Target, a bacterial HAD family hydrolase: MNIFFDVDQTLVHIDQHTNALRPGAREAMQRLKAAGHRVYVWSAAGLAHVERVVHLHGLSEWVDGMFDKDPRVEPRPDFIIDDDWFLVEKYGGHCVRQYRSVDPEDRELEAALQRLAELGHL

Starting binder, a nanobody: EVQLVESGGGLVQPGGSLTLSCAASGSISSFEYMAWYRQAPGKKRELVAGISNSGKTGYMDSVKGRFTISRDNAKNSVYLQMNSLRAEDTAVYYCAALRHVPYLNVHYWGQGTLVTVSS

Predicted structure:
Amino acid sequence: MNIFFDVDQTLVHIDQHTNALRPGAREAMQRLKAAGHRVYVWSAAGLAHVERVVHLHGLSEWVDGMFDKDPRVEPRPDFIIDDDWFLVEKYGGHCVRQYRSVDPEDRELEAALQRLAELGHL
Amino acid sequence: EVQLVESGGGLVQPGGSLTLSCAASGSISSFEYMAWYRQAPGKKRELVAGISNSGKTGYMDSVKGRFTISRDNAKNSVYLQMNSLRAEDTAVYYCAALRHVPYLNVHYWGQGTLVTVSS
């Protein structure tokens, strides 16, 4: 499947003075790649922002493509992981709680992978 | 325990407007989202518009620019302003309240209000 991650409030919190990666983000991408999925990252803040976050956190090895959020994107999303409930309803996927601050106990990305496992994709 | 009651449906001509209202029996500020869904005859219920507890809105593509969702926490009410109505907007419209328990889903549904767009 083509699995798309949002950036802000999904992989990182929105405070631009803090660049901490959400707990489990790297491990989630690694597990999805190991299971044979394609992993993409996209943002309404634009491609340069996606590239900056992916580079900063050393995620490039597990990311197959990076995009601006565009409904015409190719490849098309099969499953999105996003804090925006309306986009999750539109594309199909798992809605995570907004990551508003650094929280080492956050398990939302693990829950998204648990959902994929329940659906038979892991 | 929270009841949602829709009103404002009716018969309207193509190009017309309606305002739907959803009155809640309790506080709506504790729900992560309030939403409008619709169900046309023979079709599955579909999300039309949503509004978060912080005021962020989202719309299905076919209604974007024509419909506006809003909320009034003091009145525990949610509204859907529907403009430039088309025949394909004919449906029963449902108010919904959503929380993450255990995943984000609808916890409460209203009874629905019928909107018919017809000449």

Numbering is sequential along each chain, without an antibody scheme. At the starting site, binder Y33, A35, Y37, L47, L98 and L104 surround target W85, which shares a helix with F86. CDR3 reaches the target strand at H94 and C95, while binder K56 and D61 form salt bridges with target D84 and K90, respectively.

Every structure and outcome here is computed rather than measured. Each design is built from the best so far, the incumbent, and compared with it.

## Design 1: Y33W

Binder Y33, in CDR1, rests against target W85. How does predicted binding shift, if at all, with Y33W?

Result: It shifts upward, and Y33W is kept. The larger ring reaches both target W85 and F86, plausibly burying more aromatic surface. Binder M60 also meets target F86 and K90, though CDR3 loses a hydrogen bond to target R97 and contact with R115.

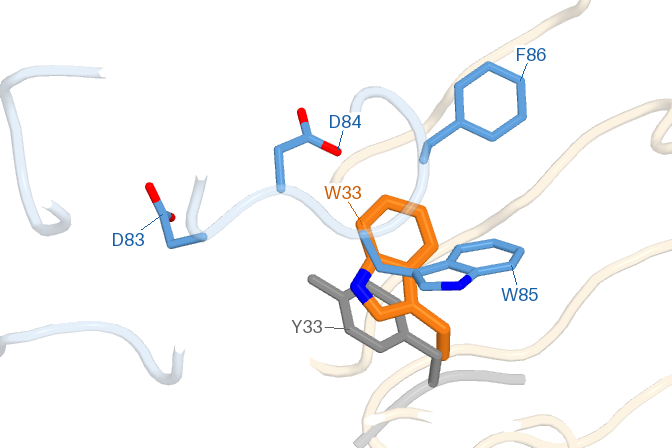
Y33W beside target W85 and F86, with the old side chain gray, the new one orange and target residues blue. The close-ups each come from a single predicted structure, whose polar contacts are dashed; the text goes by what most predictions agree on, which may be fewer bonds.

## Design 2: G58A

Binder G58, in CDR2, only grazes target F86. Is the G58A variant predicted to bind more strongly than the incumbent, or more weakly?

Result: More weakly. The variant has no reliable modelled placement, so contacts cannot explain why.

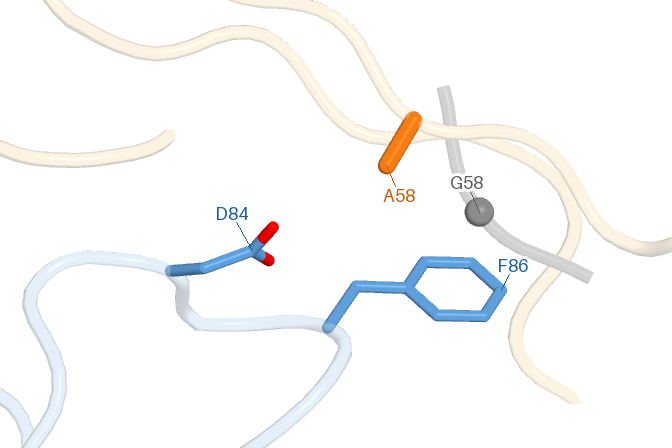
G58A with target D84 and F86.

## Design 3: G50F

Binder G50, also in CDR2, just brushes target F86. Is it true that G50F impairs recognition?

Result: True, predicted recognition suffers greatly. No dependable binding arrangement emerges; there may be no room for a ring here.

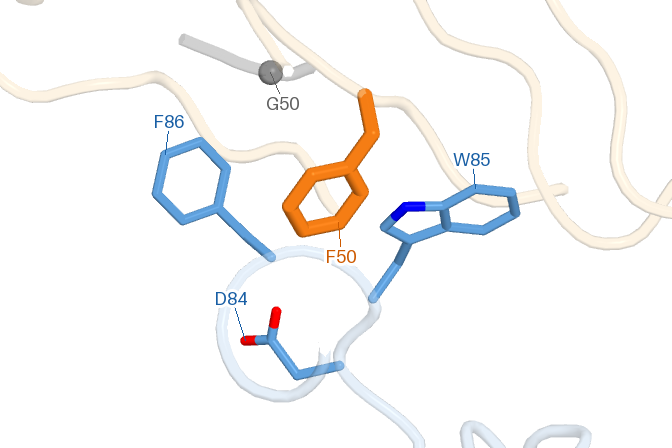
G50F near target D84, W85 and F86.

## Design 4: G50E

Is G50E, which puts an acid at that same glycine beside target F86, likely to strengthen binding?

Result: No, it is predicted to weaken it severely. The complex is again uncertain. Since aromatic and acidic replacements both fail, limited space is a reasonable inference.

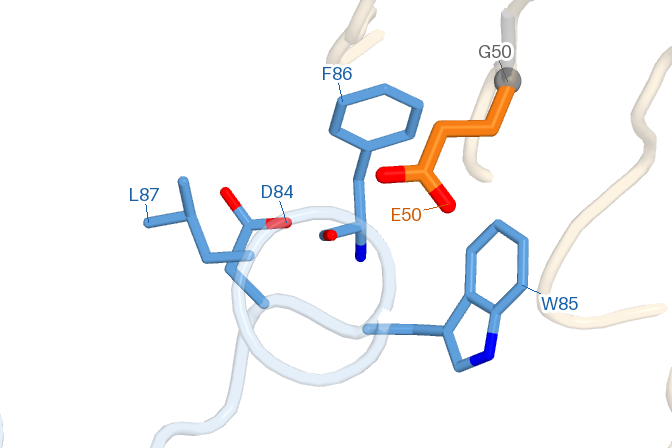
G50E laid onto the earlier design's pose, with target D84, W85, F86 and L87.

## Design 5: G58D

Binder G58 still has only marginal contact with target F86. Does G58D impair binding?

Result: No, predicted binding improves, and G58D joins Y33W. The aspartate lies against target F86, despite the like charge of target D84 nearby. Binder H100 and N105 hydrogen-bond to the target C95 backbone, and binder Y103 reaches target A111. Binder D61 loses its salt bridge, and L104 leaves target W85. Since alanine does not help, the gain may reflect a resettled interface more than simple filling of space.

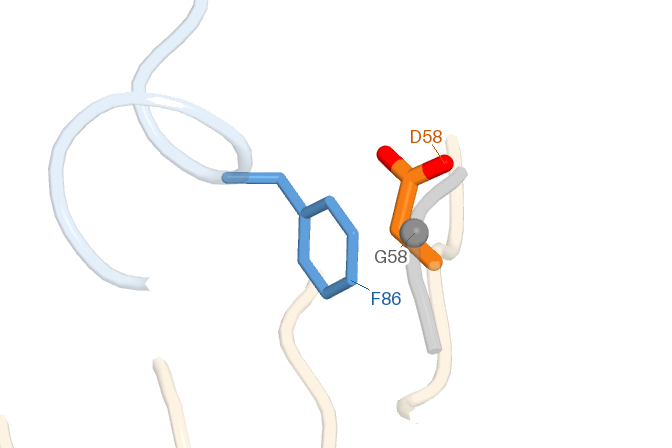
G58D beside target F86.

## Design 6: H100F

Binder H100, in CDR3, touches target W85, C95, V96 and R97 and hydrogen-bonds to the C95 backbone. Is H100F predicted to improve on the incumbent?

Result: No, it is a step backward. Phenylalanine retains only target C95, against which binder N105 stops packing. Its ring cannot hydrogen-bond, but the lost packing may matter more.

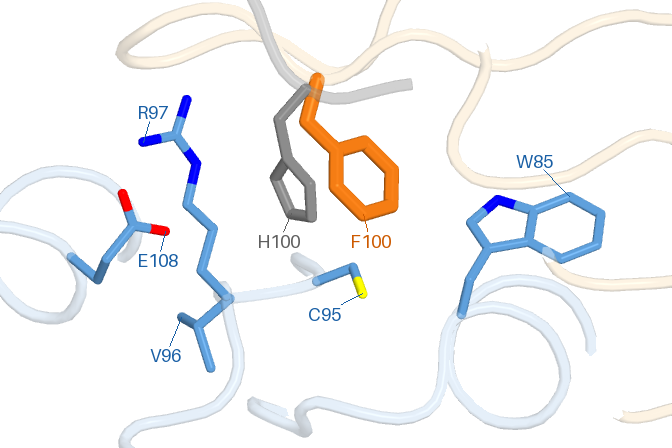
H100F among target W85, C95, V96 and R97.

## Design 7: W33V

Binder W33 spans target W85 and F86. Which way does W33V move predicted binding?

Result: Sharply downward. The nanobody cannot be placed with confidence, and valine is probably too short to cover both rings.

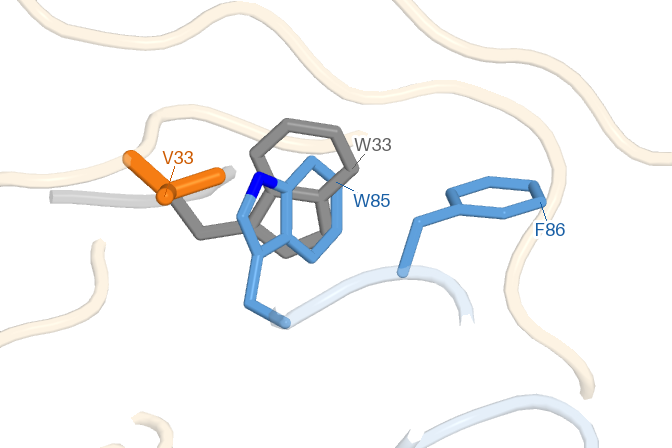
W33V with target W85 and F86.

## Design 8: Y103E

Binder Y103, in CDR3, leans on target R107 and A111 in a helix. Does Y103E make a stronger binder or a weaker one?

Result: A weaker one, by prediction. Glutamate only skims target E108 and A111. It likely sacrifices the ring's packing while bringing two acids together.

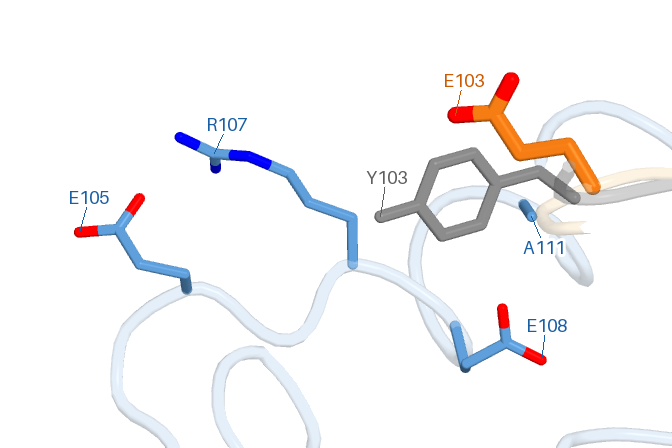
Y103E near target R107, E108 and A111.

## Design 9: W33F

W33F puts a smaller aromatic ring where binder W33 meets target W85 and F86. Is it true that recognition suffers?

Result: True, predicted recognition falls steeply. No trustworthy placement emerges. With tyrosine and valine also inferior, tryptophan's size and shape seem to matter beyond aromaticity.

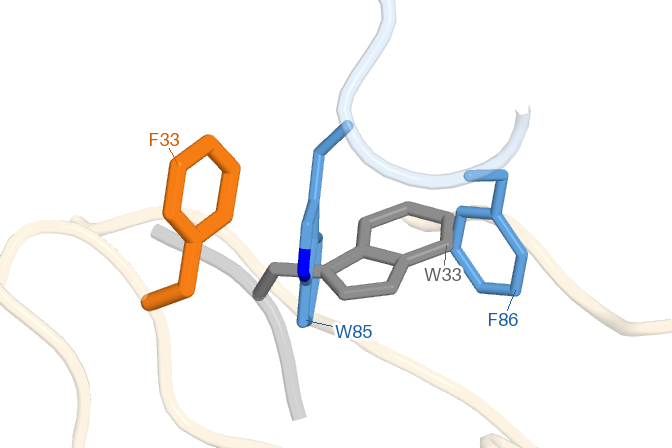
W33F beside target W85 and F86.

## Design 10: D58M

Binder D58 touches target F86 and sits near the similarly charged target D84. Is D58M likely to strengthen binding?

Result: No, predicted binding is far weaker. The complex is too uncertain to show why removing an apparent repulsion hurts, but hydrophobicity alone seems insufficient here.

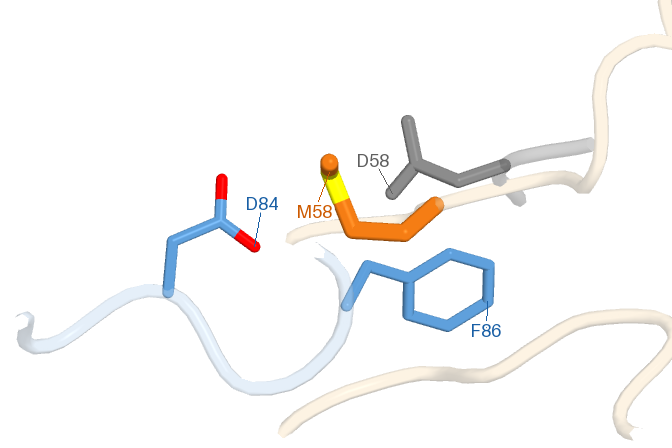
D58M with target D84 and F86.

## Design 11: E32V

Binder E32, in CDR1, forms a salt bridge with target R97. Does E32V impair binding?

Result: Yes, predicted binding is greatly impaired. Valine makes no lasting target contact, and binder M60 leaves target K90. Losing the acidic group is the likely cost.

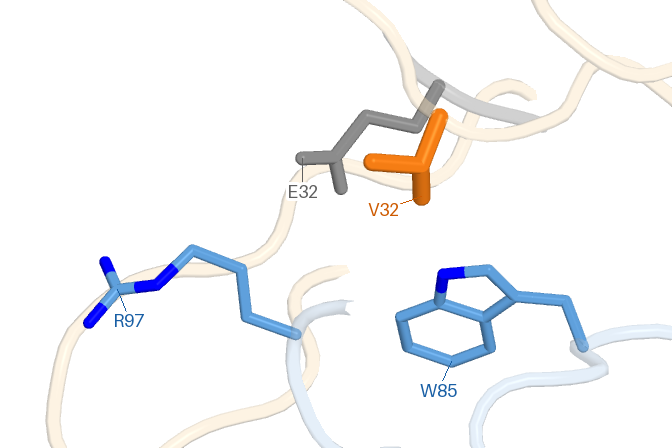
E32V near target W85 and R97.

## Design 12: P102G

Binder P102, in CDR3, has no consistent contact with the target. Is P102G predicted to be an improvement?

Result: Yes, a large one, and it is carried forward with Y33W+G58D. The glycine backbone hydrogen-bonds to target R97. Binder E32 now touches and hydrogen-bonds to target W85, and binder W33 reaches target E89. Replacing proline frees a backbone NH and relaxes the loop, which may allow a closer fit.

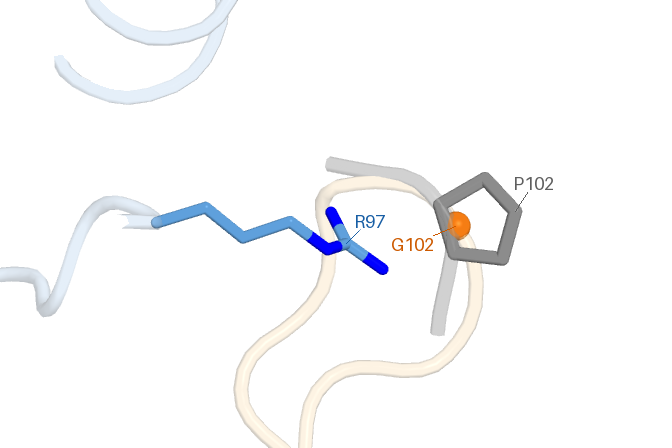
P102G beside target R97.

## Design 13: H100F

In the new incumbent, binder H100 contacts target W85, C95 and R97 and still bonds to the C95 backbone. How does H100F shift predicted binding now?

Result: It hardly shifts, and histidine stays. Phenylalanine covers target W85, C95, V96 and R97, while binder E32 loses its hydrogen bond to W85. The more flexible loop may allow packing that compensates for lost bonds, unlike in design 6.

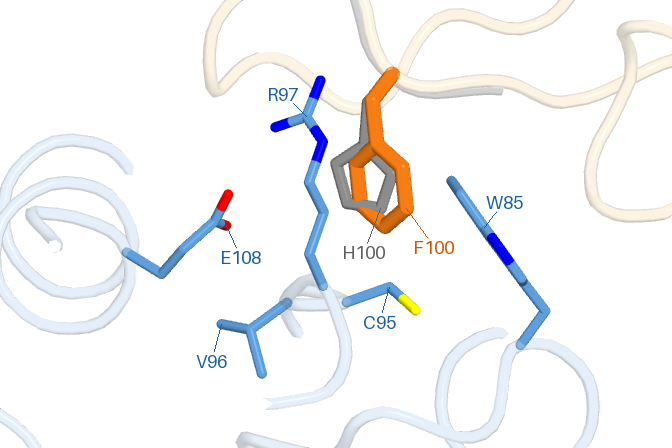
H100F with target W85, C95, V96 and R97.

## Design 14: N105L

Binder N105, in CDR3, nestles against target W85, H94 and C95 and hydrogen-bonds to the C95 backbone. Is the N105L variant expected to be stronger or weaker?

Result: Weaker. Leucine keeps target W85 and C95 but loses H94 and the hydrogen bond, probably the key cost. Binder A35, Y37 and L47 gain contact with target W85 as E32 loses it, and binder W33 leaves target E89.

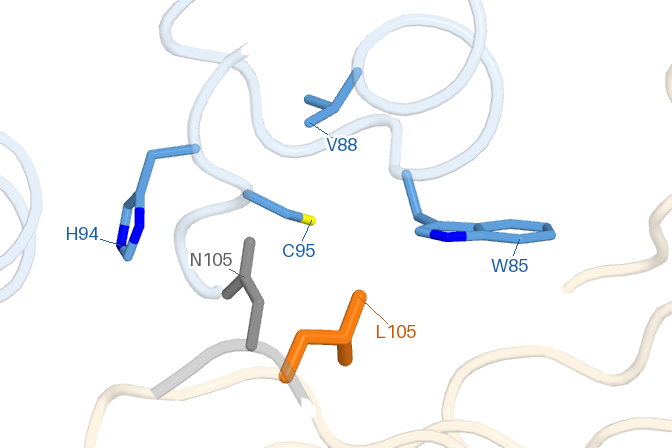
N105L among target W85, V88, H94 and C95.

## Design 15: Y59R

Binder Y59, in CDR2, makes only glancing contact with target F86. Is it true that Y59R harms recognition?

Result: True, and the predicted loss is large. Arginine likewise grazes F86, while binder Y103 loses a backbone hydrogen bond to target H94. The local contacts do not explain so large a drop.

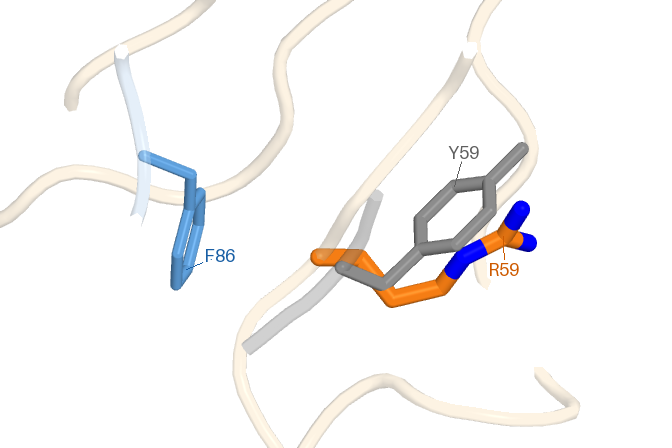
Y59R near target F86, with the old binder laid onto the new pose.

## Design 16: N105S

N105S puts a shorter polar side chain where binder N105 meets target W85, H94 and C95. Is it likely to strengthen binding?

Result: No, predicted binding weakens greatly. The placement is unreliable, but together with leucine, this suggests a need for both asparagine's reach and its hydrogen bonding.

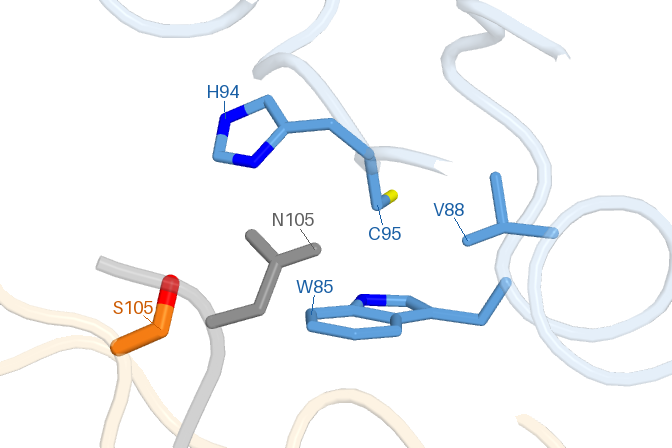
N105S laid onto the earlier design's pose, with target W85, V88, H94 and C95.

## Design 17: L98Y

Binder L98, in CDR3, sits against target W85 and E89. Does L98Y impair binding?

Result: No, predicted binding is about the same, and leucine stays. Tyrosine touches target W85 and C95. Binder A35 gains contact with target W85 as E32 loses it, and binder W33 leaves target E89. Gains and losses apparently cancel.

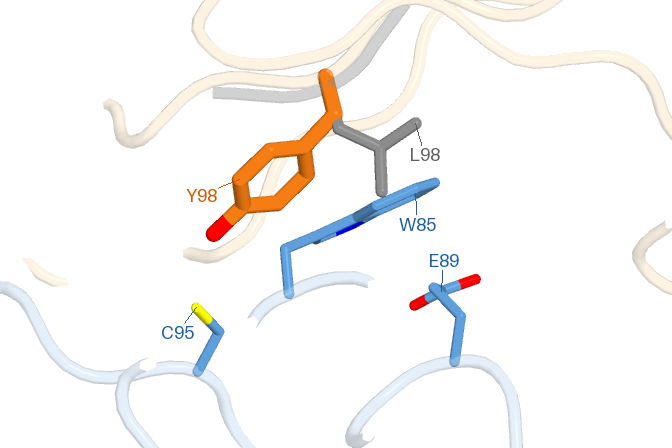
L98Y with target W85, E89 and C95.

## Design 18: E32D

Binder E32 touches and hydrogen-bonds to target W85. Is E32D predicted to improve on the incumbent?

Result: No, it is roughly equal, and glutamate stays. Aspartate touches W85 without the hydrogen bond, and binder H100 loses its bond to target C95. Given the valine result, acidity may matter more than length.

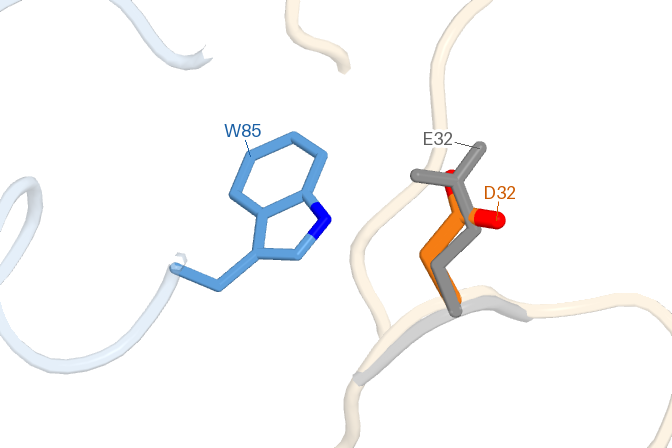
E32D beside target W85.

## What does this target want from a binder?

The best design, Y33W+G58D+P102G, is predicted to bind far better than the start and has a confidently modelled interface.

Its sequence: EVQLVESGGGLVQPGGSLTLSCAASGSISSFEWMAWYRQAPGKKRELVAGISNSGKTDYMDSVKGRFTISRDNAKNSVYLQMNSLRAEDTAVYYCAALRHVGYLNVHYWGQGTLVTVSS

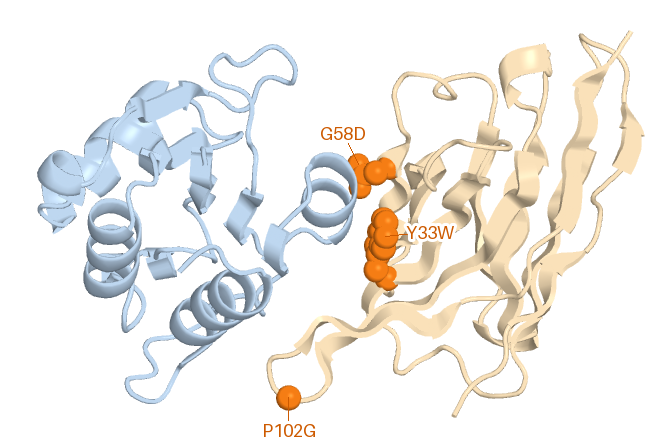
The final complex, with the target pale blue, the binder pale orange and the Y33W+G58D+P102G side chains as orange spheres.

The predictions favor covering target W85 and F86 with tryptophan at binder position 33, supported by binder L47, M60 and either leucine or tyrosine at 98. Around that patch, they prefer an acid at binder position 32 and aspartate at 58, even near target D84, which pairs with binder K56. Binder Y37 and H107 hydrogen-bond to target E89.

Along target H94 to R97, they favor a CDR3 that makes hydrogen bonds involving the backbone, with glycine at 102 and asparagine at 105, while Y103 lies against the neighboring target helix. Histidine suits position 100, where phenylalanine matches it only once G102 is present.

They disfavor large side chains at binder position 50, smaller ones at 33, alanine or methionine at 58, valine at 32, arginine at 59, glutamate at 103, and leucine or serine at 105.